Engineer: The target is a dioxygenase from Mycobacteroides, possibly just one domain: MSNLWPPVAAAAPPGFPDLAGYTKVNLAEYAQQTIGQLFVFDTPDGLHCEITEPHYRPLQFACHGALPGVPEGVDHVLAATMPAEDFATTSKNPVVEFGAPYGATRELSGALLPPMHYITALNITCAVDGAGMTACRYRSDDGARQYGFVLSPSGSAIL

The starting minibinder is: MKKTKEEILDEVKKNAREELKKVVKEFKEEGIEPTDQNRKITAQDVLDYNFRKVLYKNGVKRSKFKPKDYESLLEVKEEFYEKLE

The predicted pose of the binder on its target:
């Protein structure tokens, strides 16, 4: 686990939460009618998030807005896999990155993912708490591949 | 010789425009309703994916580009939105 932002003096960044106290939402309420698969949700603290597998792109998930726990001007986080054949590499799939200008596309809005709830689609789970955390993680069926991000006021990290 | 930011962005636009032609065709053939949201999402997706591909191909990180560098991509995104009607 890494913290991409100011040094942590005492504590490790938060990991992906234990979902035992969370409630799973009905995925159909978040589905959008578009080319490919797209699920869109808003977080209690005003982020706009998506889980998608478009026709031309591999599976990805992202949030944008006023991201907590990151430097000013960083308003987007994206996790995706890159197709190996498109990039002449077979061993490096997951990419998690922060940046702009993706945050400028705030037109994308969905139903609220309520506090202490999570959404699961396409082997990706995103969870939100009541204290400004939004965490999203891909986990393969066998558990061998995991990647994603945790956004929180105490600091944001790549999983 | 390394490509300039302008050369990289030109390649992104070229590749994204080629892909958009296929996507417009698919909208019509599959009967996808060109709602405001569908057009916005699709325009962004096509442009962003091609941006990531070109950066990866050239070994360039997205962090090398500043918001001002993206202005021409935003113009292309509007072009894509209009074409997905």
């Amino acid at each position: 686990m890494s913290n991409l932002w100011p040094p942590v003096a005492a504590a490790a960044p938060p990991g992906f939460p234990d979902l035992a106290g969370y409630t799973k939402v009905n995925l159909a309420e978040y589905a959008q009618q578009t080319i490919g698969q797209l699920f869109v949700f808003d977080t209690p603290d005003g982020l706009h998030c998506e889980i998608t597998e478009p026709h031309y792109r591999p599976l990805q998930f992202a949030c944008h807005g006023a991201l907590p726990g990151v430097p000013e001007g960083v308003d987007h986080v994206l996790a995706a896999t890159m197709p190996a054949e498109d990039f002449a590499t077979t061993s490096k799939n997951p990419v998690v990155e922060f940046g702009a200008p993706y945050g400028a596309t705030r037109e994308l809005s969905g139903a609220l993912l309520p506090p202490m709830h999570y959404i699961t689609a396409l082997n990706i789970t995103c969870a939100v708490d009541g204290a400004g955390m939004t965490a999203c993680r891909y986990r393969s069926d066998d558990g061998a591949r995991q990647y994603g991000f945790v956004l929180s006021p105490s600091g944001s990290a790549i999983l | 010789m390394k490509k300039t930011k302008e050369e990289i962005l030109d390649e992104v636009k070229k590749n994204a425009r080629e892909e958009l032609k296929k996507v417009v065709k698919e909208f019509k053939e599959e009967g996808i309703e060109p709602t405001d949201q569908n057009r916005k999402i699709t325009a962004q997706d096509v442009l962003d994916y091609n941006f990531r591909k070109v950066l990866y191909k050239n070994g360039v990180k997205r962090s090398k580009f500043k918001p001002k560098d993206y202005e021409s991509l935003l113009e292309v995104k509007e072009e894509f939105y209009e074409k997905l009607e």

Where do they meet?

Analyst: The binder's second helix lies across target strands bearing Leu38, Gln60 and Leu78. Its first and third helices reach the surrounding loops, near the target's Ile35 and Tyr102. All structures and binding effects here are computed predictions rather than measurements.

Engineer: With leucine in place of Lys53 and methionine in place of Tyr56, how well does it bind?

Analyst: Probably about as well, so neither change is kept. In helix 2, Leu53 gives up lysine's contact with the target's Phe87, while Met56 still rests against that ring.

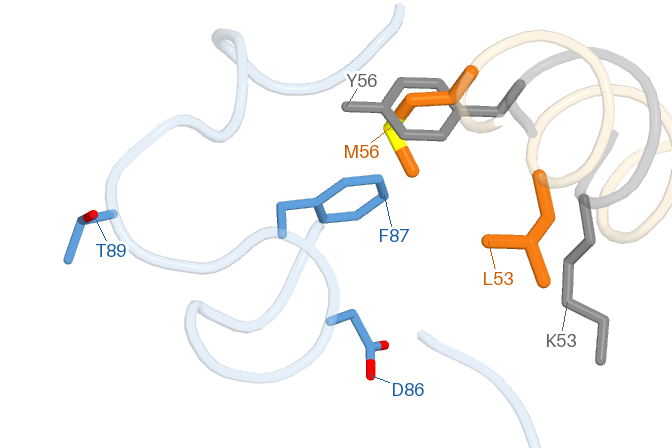
Leu53 and Met56 near the target's Asp86 and Phe87, with old side chains gray, new ones orange and target residues blue. The close-ups each come from a single predicted structure, whose polar contacts are dashed; some don't hold up in repeat predictions, and the text doesn't count them.

Engineer: Imagine phenylalanine in place of Ile41, leucine in place of Lys53 and aspartate in place of Lys64. How does affinity compare?

Analyst: Predicted affinity is higher, making this the best design so far. Phe41, in helix 2, keeps isoleucine's contacts with the target's Leu38 and Leu108 and adds Glu50 and Thr52. Leu53 and Asp64 contribute little or no contact, so the larger ring is a plausible, unisolated cause.

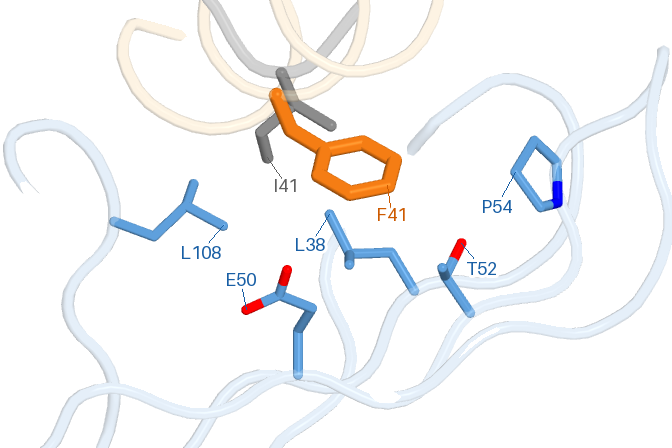
Phe41 among the target's Leu38, Glu50, Thr52 and Leu108.

Engineer: Building on that, is it stronger or weaker with isoleucine in place of Asn38?

Analyst: Stronger in the model, and the change stays. This helix 2 position trades a hydrogen bond to the target's Gln33 backbone for packing against Gln32 and Leu108. Nonpolar contact seems more useful here.

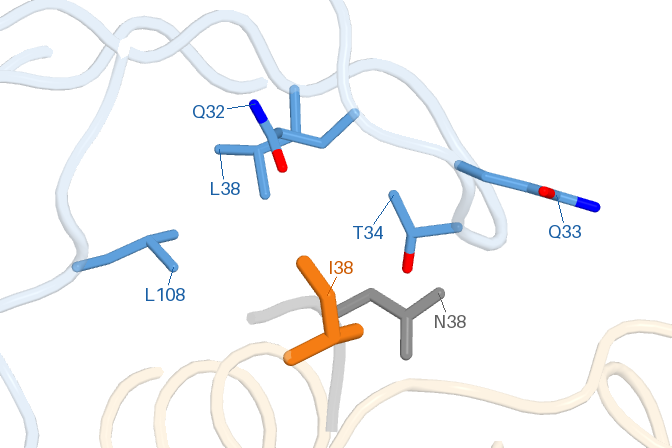
Ile38 near the target's Gln32, Gln33 and Leu108.

Engineer: Do arginine in place of Phe51, aspartate in place of Leu53 and glycine in place of Lys77 tighten or loosen the complex?

Analyst: They loosen the modelled complex greatly and are dropped. Arg51 keeps the target's Tyr102 and gains a salt bridge to Glu97, but Asp53 loses most of leucine's packing on Pro83. Gly77, like lysine, has no steady contact and might destabilize helix 3.

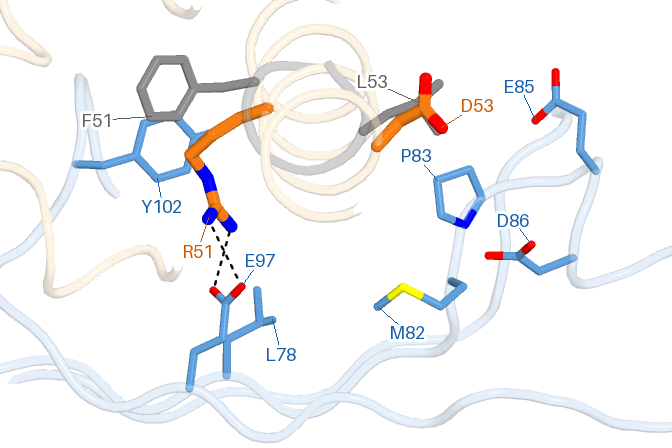
Asp53 and Arg51 near the target's Pro83, Glu97 and Tyr102.

Engineer: Do alanine in place of Glu26 and glutamate in place of Lys57 make a better binder?

Analyst: Yes, by prediction, and both carry forward. Ala26, in helix 1, keeps the target's Ile35 but loses a hydrogen bond to His55, and Glu57 leaves Phe87. Those losses don't explain the gain, though the binder's Gln37 now bonds to the target's Ser109 backbone.

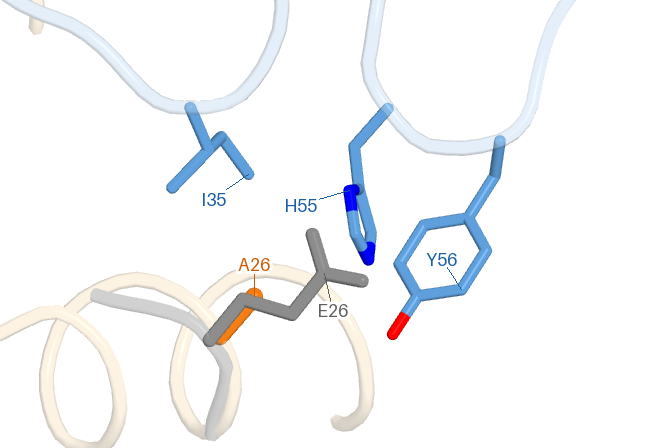
Ala26 beside the target's Ile35 and His55.

Engineer: How does it bind with glutamate in place of Gln37 and glutamine in place of Arg52?

Analyst: Probably less well, so both are discarded. These helix 2 positions lose their hydrogen bonds to the target's Ser109 and Gln60. Gln52 still packs against Leu78 and Met82, but its new bond to the Val95 backbone apparently cannot compensate.

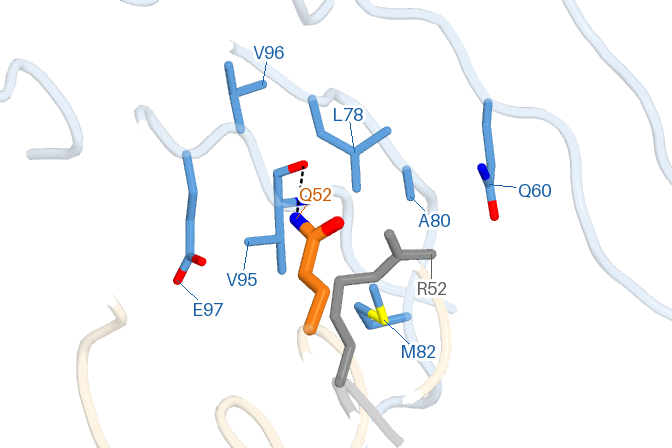
Gln52 near the target's Gln60, Leu78, Met82 and Val95.

Engineer: Suppose the only difference from the best design so far is tyrosine in place of Phe27.

Analyst: Predicted affinity is lower, so phenylalanine stays in helix 1. Tyrosine keeps the target's Ile35 and adds a hydrogen bond to Thr34, while the binder's Lys40 loses its salt bridge to Glu107. Local contacts don't explain the decline.

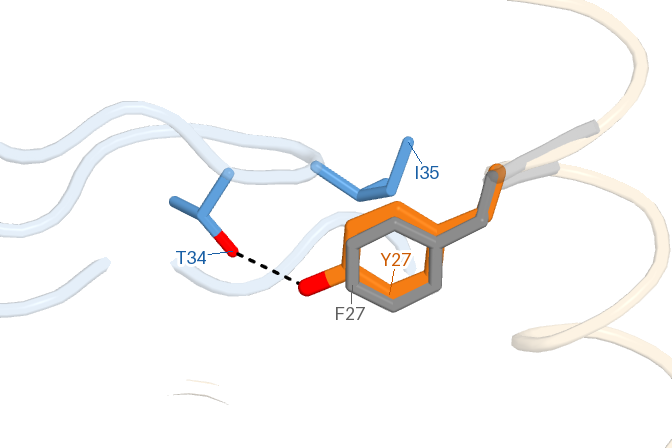
Tyr27 beside the target's Thr34 and Ile35.

Engineer: Stronger or weaker with lysine in place of Ile32 and leucine in place of Phe41?

Analyst: Much weaker in the model, and neither is kept. Leu41 retains the target's Leu38 and Leu108 but exchanges Glu50 for Arg106. Lys32, in a loop, leaves Gln33 and bonds to the Thr34 backbone. The binder's Asp45 also loses its hydrogen bonds to Arg57 and Gln60, suggesting helix 2 sits less well.

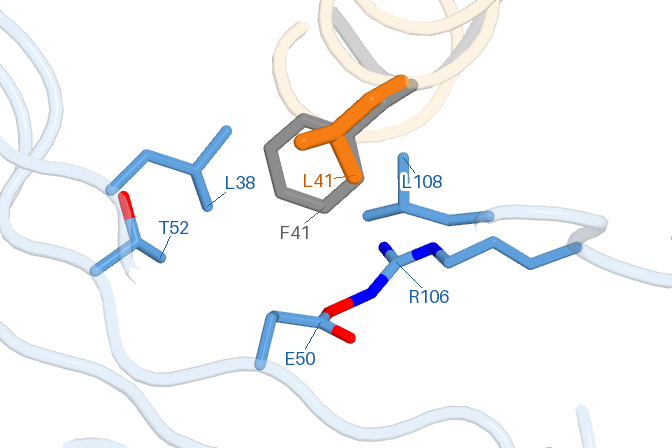
Leu41 among the target's Leu38, Glu50, Arg106 and Leu108.

Engineer: What do tyrosine in place of Arg52 and phenylalanine in place of Tyr56 do to the complex?

Analyst: They loosen it computationally and are dropped. Tyr52 hydrogen-bonds to the target's His76 instead of Gln60. Phe56 keeps Met82 but lacks the hydroxyl to bond with Asn93. Either loss could matter.

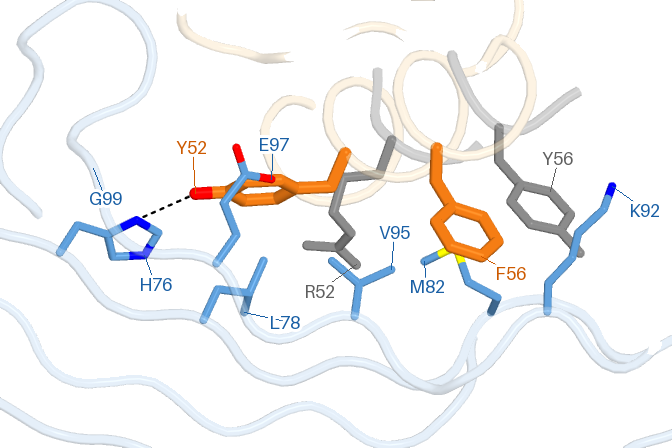
Tyr52 and Phe56 near the target's His76, Leu78, Met82 and Val95.

Engineer: Is it better with glutamate in place of both Lys40 and Thr42, and phenylalanine in place of Tyr70?

Analyst: No, it is predicted to be comparable, so nothing is adopted. Helix 2 loses Lys40's salt bridge to the target's Glu107 and gains one from Glu42 to Arg57, perhaps an even trade. Phe70, in helix 3, meets Tyr102 as tyrosine does.

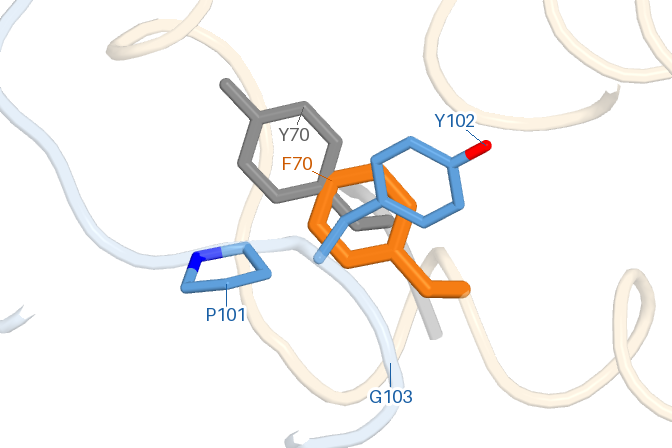
Phe70 beside the target's Pro101 and Tyr102.

Engineer: How does it bind with histidine in place of Phe41, valine in place of Asp45 and glutamate in place of Tyr49?

Analyst: Probably less well, and all are dropped. His41 hydrogen-bonds to the target's Glu50, but nonpolar Val45 forfeits aspartate's salt bridge to Arg57 and bond to Gln60. Glu49 picks up Gln60 while losing the ring's packing against Pro58 and Pro83.

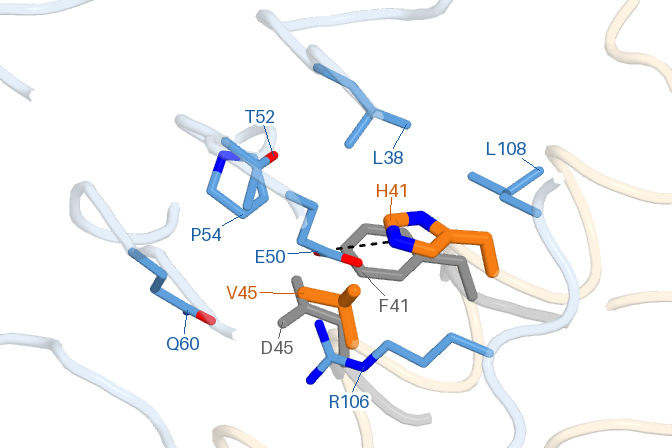
His41 and Val45 near the target's Glu50, Pro54 and Gln60.

Engineer: Imagine just glutamate in place of Leu73. How does affinity compare?

Analyst: It is predicted to fall, so leucine stays. Both reach from helix 3 to the target's Tyr102, but a nonpolar side chain probably suits that ring better than a carboxylate.

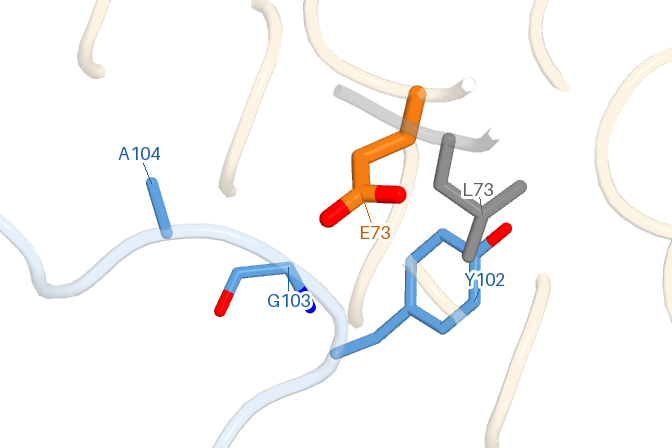
Glu73 near the target's Tyr102, with the old binder laid onto the new pose.

Engineer: Stronger or weaker with asparagine in place of Asp45 and serine in place of Val46?

Analyst: Weaker in the model, and neither is kept. Neutral Asn45 hydrogen-bonds to the target's Arg57 but loses the salt bridge and the bond to Gln60, suggesting the charge matters. Ser46, like valine, only grazes Arg57.

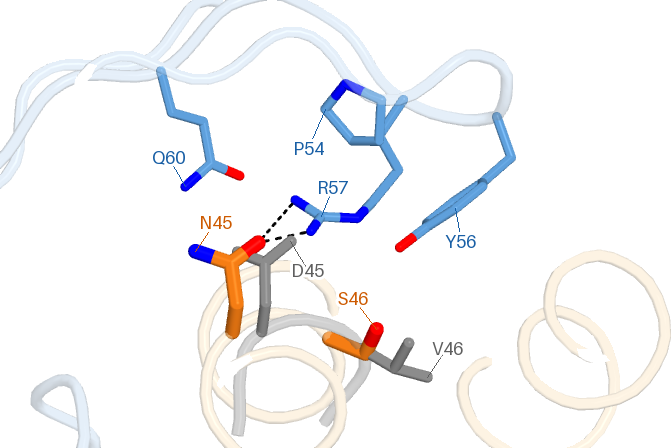
Asn45 and Ser46 near the target's Arg57 and Gln60.

Engineer: Do serine in place of Gln44 and phenylalanine in place of both Asp45 and Leu47 tighten or loosen it?

Analyst: They loosen the modelled complex and are discarded. Phe45 rests on the target's Gln60 without aspartate's polar bonds, and positions 44 and 47 both lose Tyr102. The blame could be shared.

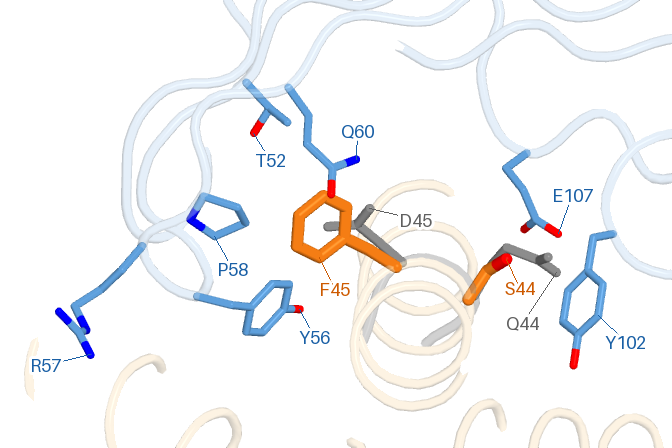
Phe45 and Ser44 near the target's Arg57, Gln60, Tyr102 and Glu107.

Engineer: Do tryptophan in place of Phe27, phenylalanine in place of Tyr49 and glycine in place of Arg62 improve it?

Analyst: No, it is predicted to be far worse, so none stays. Trp27 keeps the target's Ile35 and bonds to Thr34, echoing tyrosine there. Phe49 preserves its packing, while Gly62, in a loop, loses Pro101. The contacts don't fully explain so large a decline.

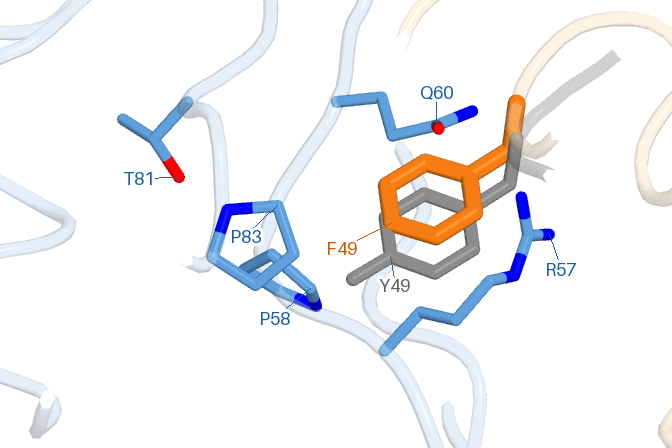
Phe49 beside the target's Arg57, Pro58 and Pro83.

Engineer: How does it bind with only serine in place of Val46?

Analyst: Probably less well, so valine remains. Either side chain just brushes the target's Arg57, leaving no clear local explanation.

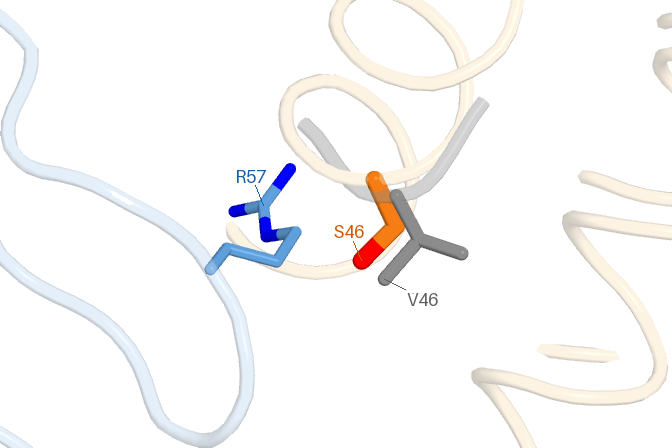
Ser46 near the target's Arg57.

Engineer: Imagine glutamate in place of both Lys22 and Gln37, phenylalanine in place of Tyr70 and leucine in place of Lys77.

Analyst: Predicted affinity is roughly unchanged, and none is adopted. Glu22 and Phe70 keep the target's Tyr56 and Tyr102 respectively, while Leu77 stays peripheral. Glu37 retains Leu108 without the Ser109 bond, so that bond seems dispensable here.

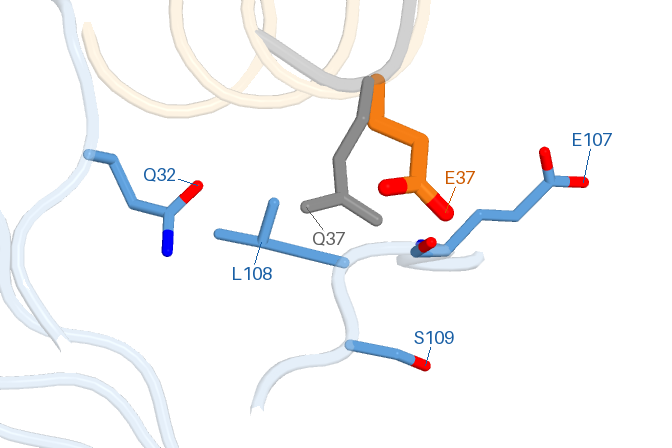
Glu37 near the target's Leu108 and Ser109.

Engineer: Stronger or weaker with lysine in place of Glu33, glutamate in place of both Thr42 and Leu74, and serine in place of Val46?

Analyst: Stronger in the model, and all are kept. Glu42 forms a salt bridge with the target's Arg57, and Ser46 now packs against that arginine. Lys33 has no steady contact, and Glu74 largely leaves Tyr102. Since Ser46 alone is unfavorable, the new bridge is a plausible contributor, this time with the binder's Lys40 retained.

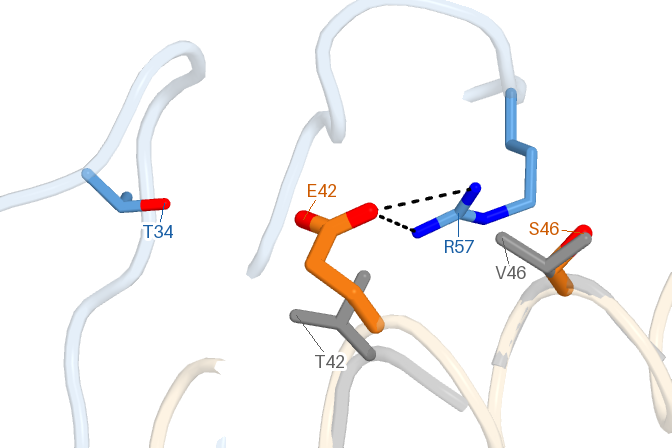
Glu42 and Ser46 near the target's Thr34 and Arg57.

Engineer: Which design is best overall?

Analyst: That one, predicted to bind far better than the start, with a confidently modelled interface: MKKTKEEILDEVKKNAREELKKVVKAFKEEGIKPTDQIRKFEAQDSLDYNFRLVLYENGVKRSDFKPKDYESLEEVKEEFYEKLE

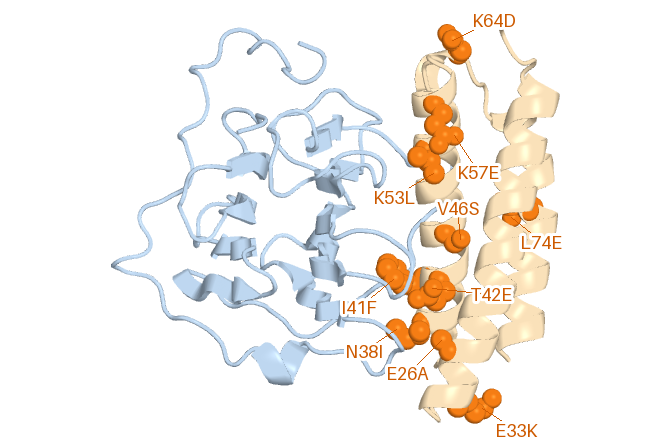
The final complex, with the target pale blue, the binder pale orange and side chains that differ from the start as orange spheres.

Engineer: What does this target want from a binder?

Analyst: The predictions favor nonpolar packing flanked by matched charges, mostly along helix 2. The binder's Phe41 covers the target's Leu38 and Leu108, with Ile38 packing nearby. Acidic side chains at binder positions 42 and 45 pair with the target's Arg57, Lys40 pairs with Glu107, and Arg52 bonds to Gln60. On the flanks, the binder's Phe27 suits the target's Ile35, and Leu73 suits Tyr102.

The clearest single changes to avoid are tyrosine at 27, glutamate at 73 and serine at 46 on its own. Designs that replace Phe41, Asp45 or Arg52 also fare worse in the model, though always alongside other changes. An added hydrogen bond or salt bridge does not by itself assure a predicted gain.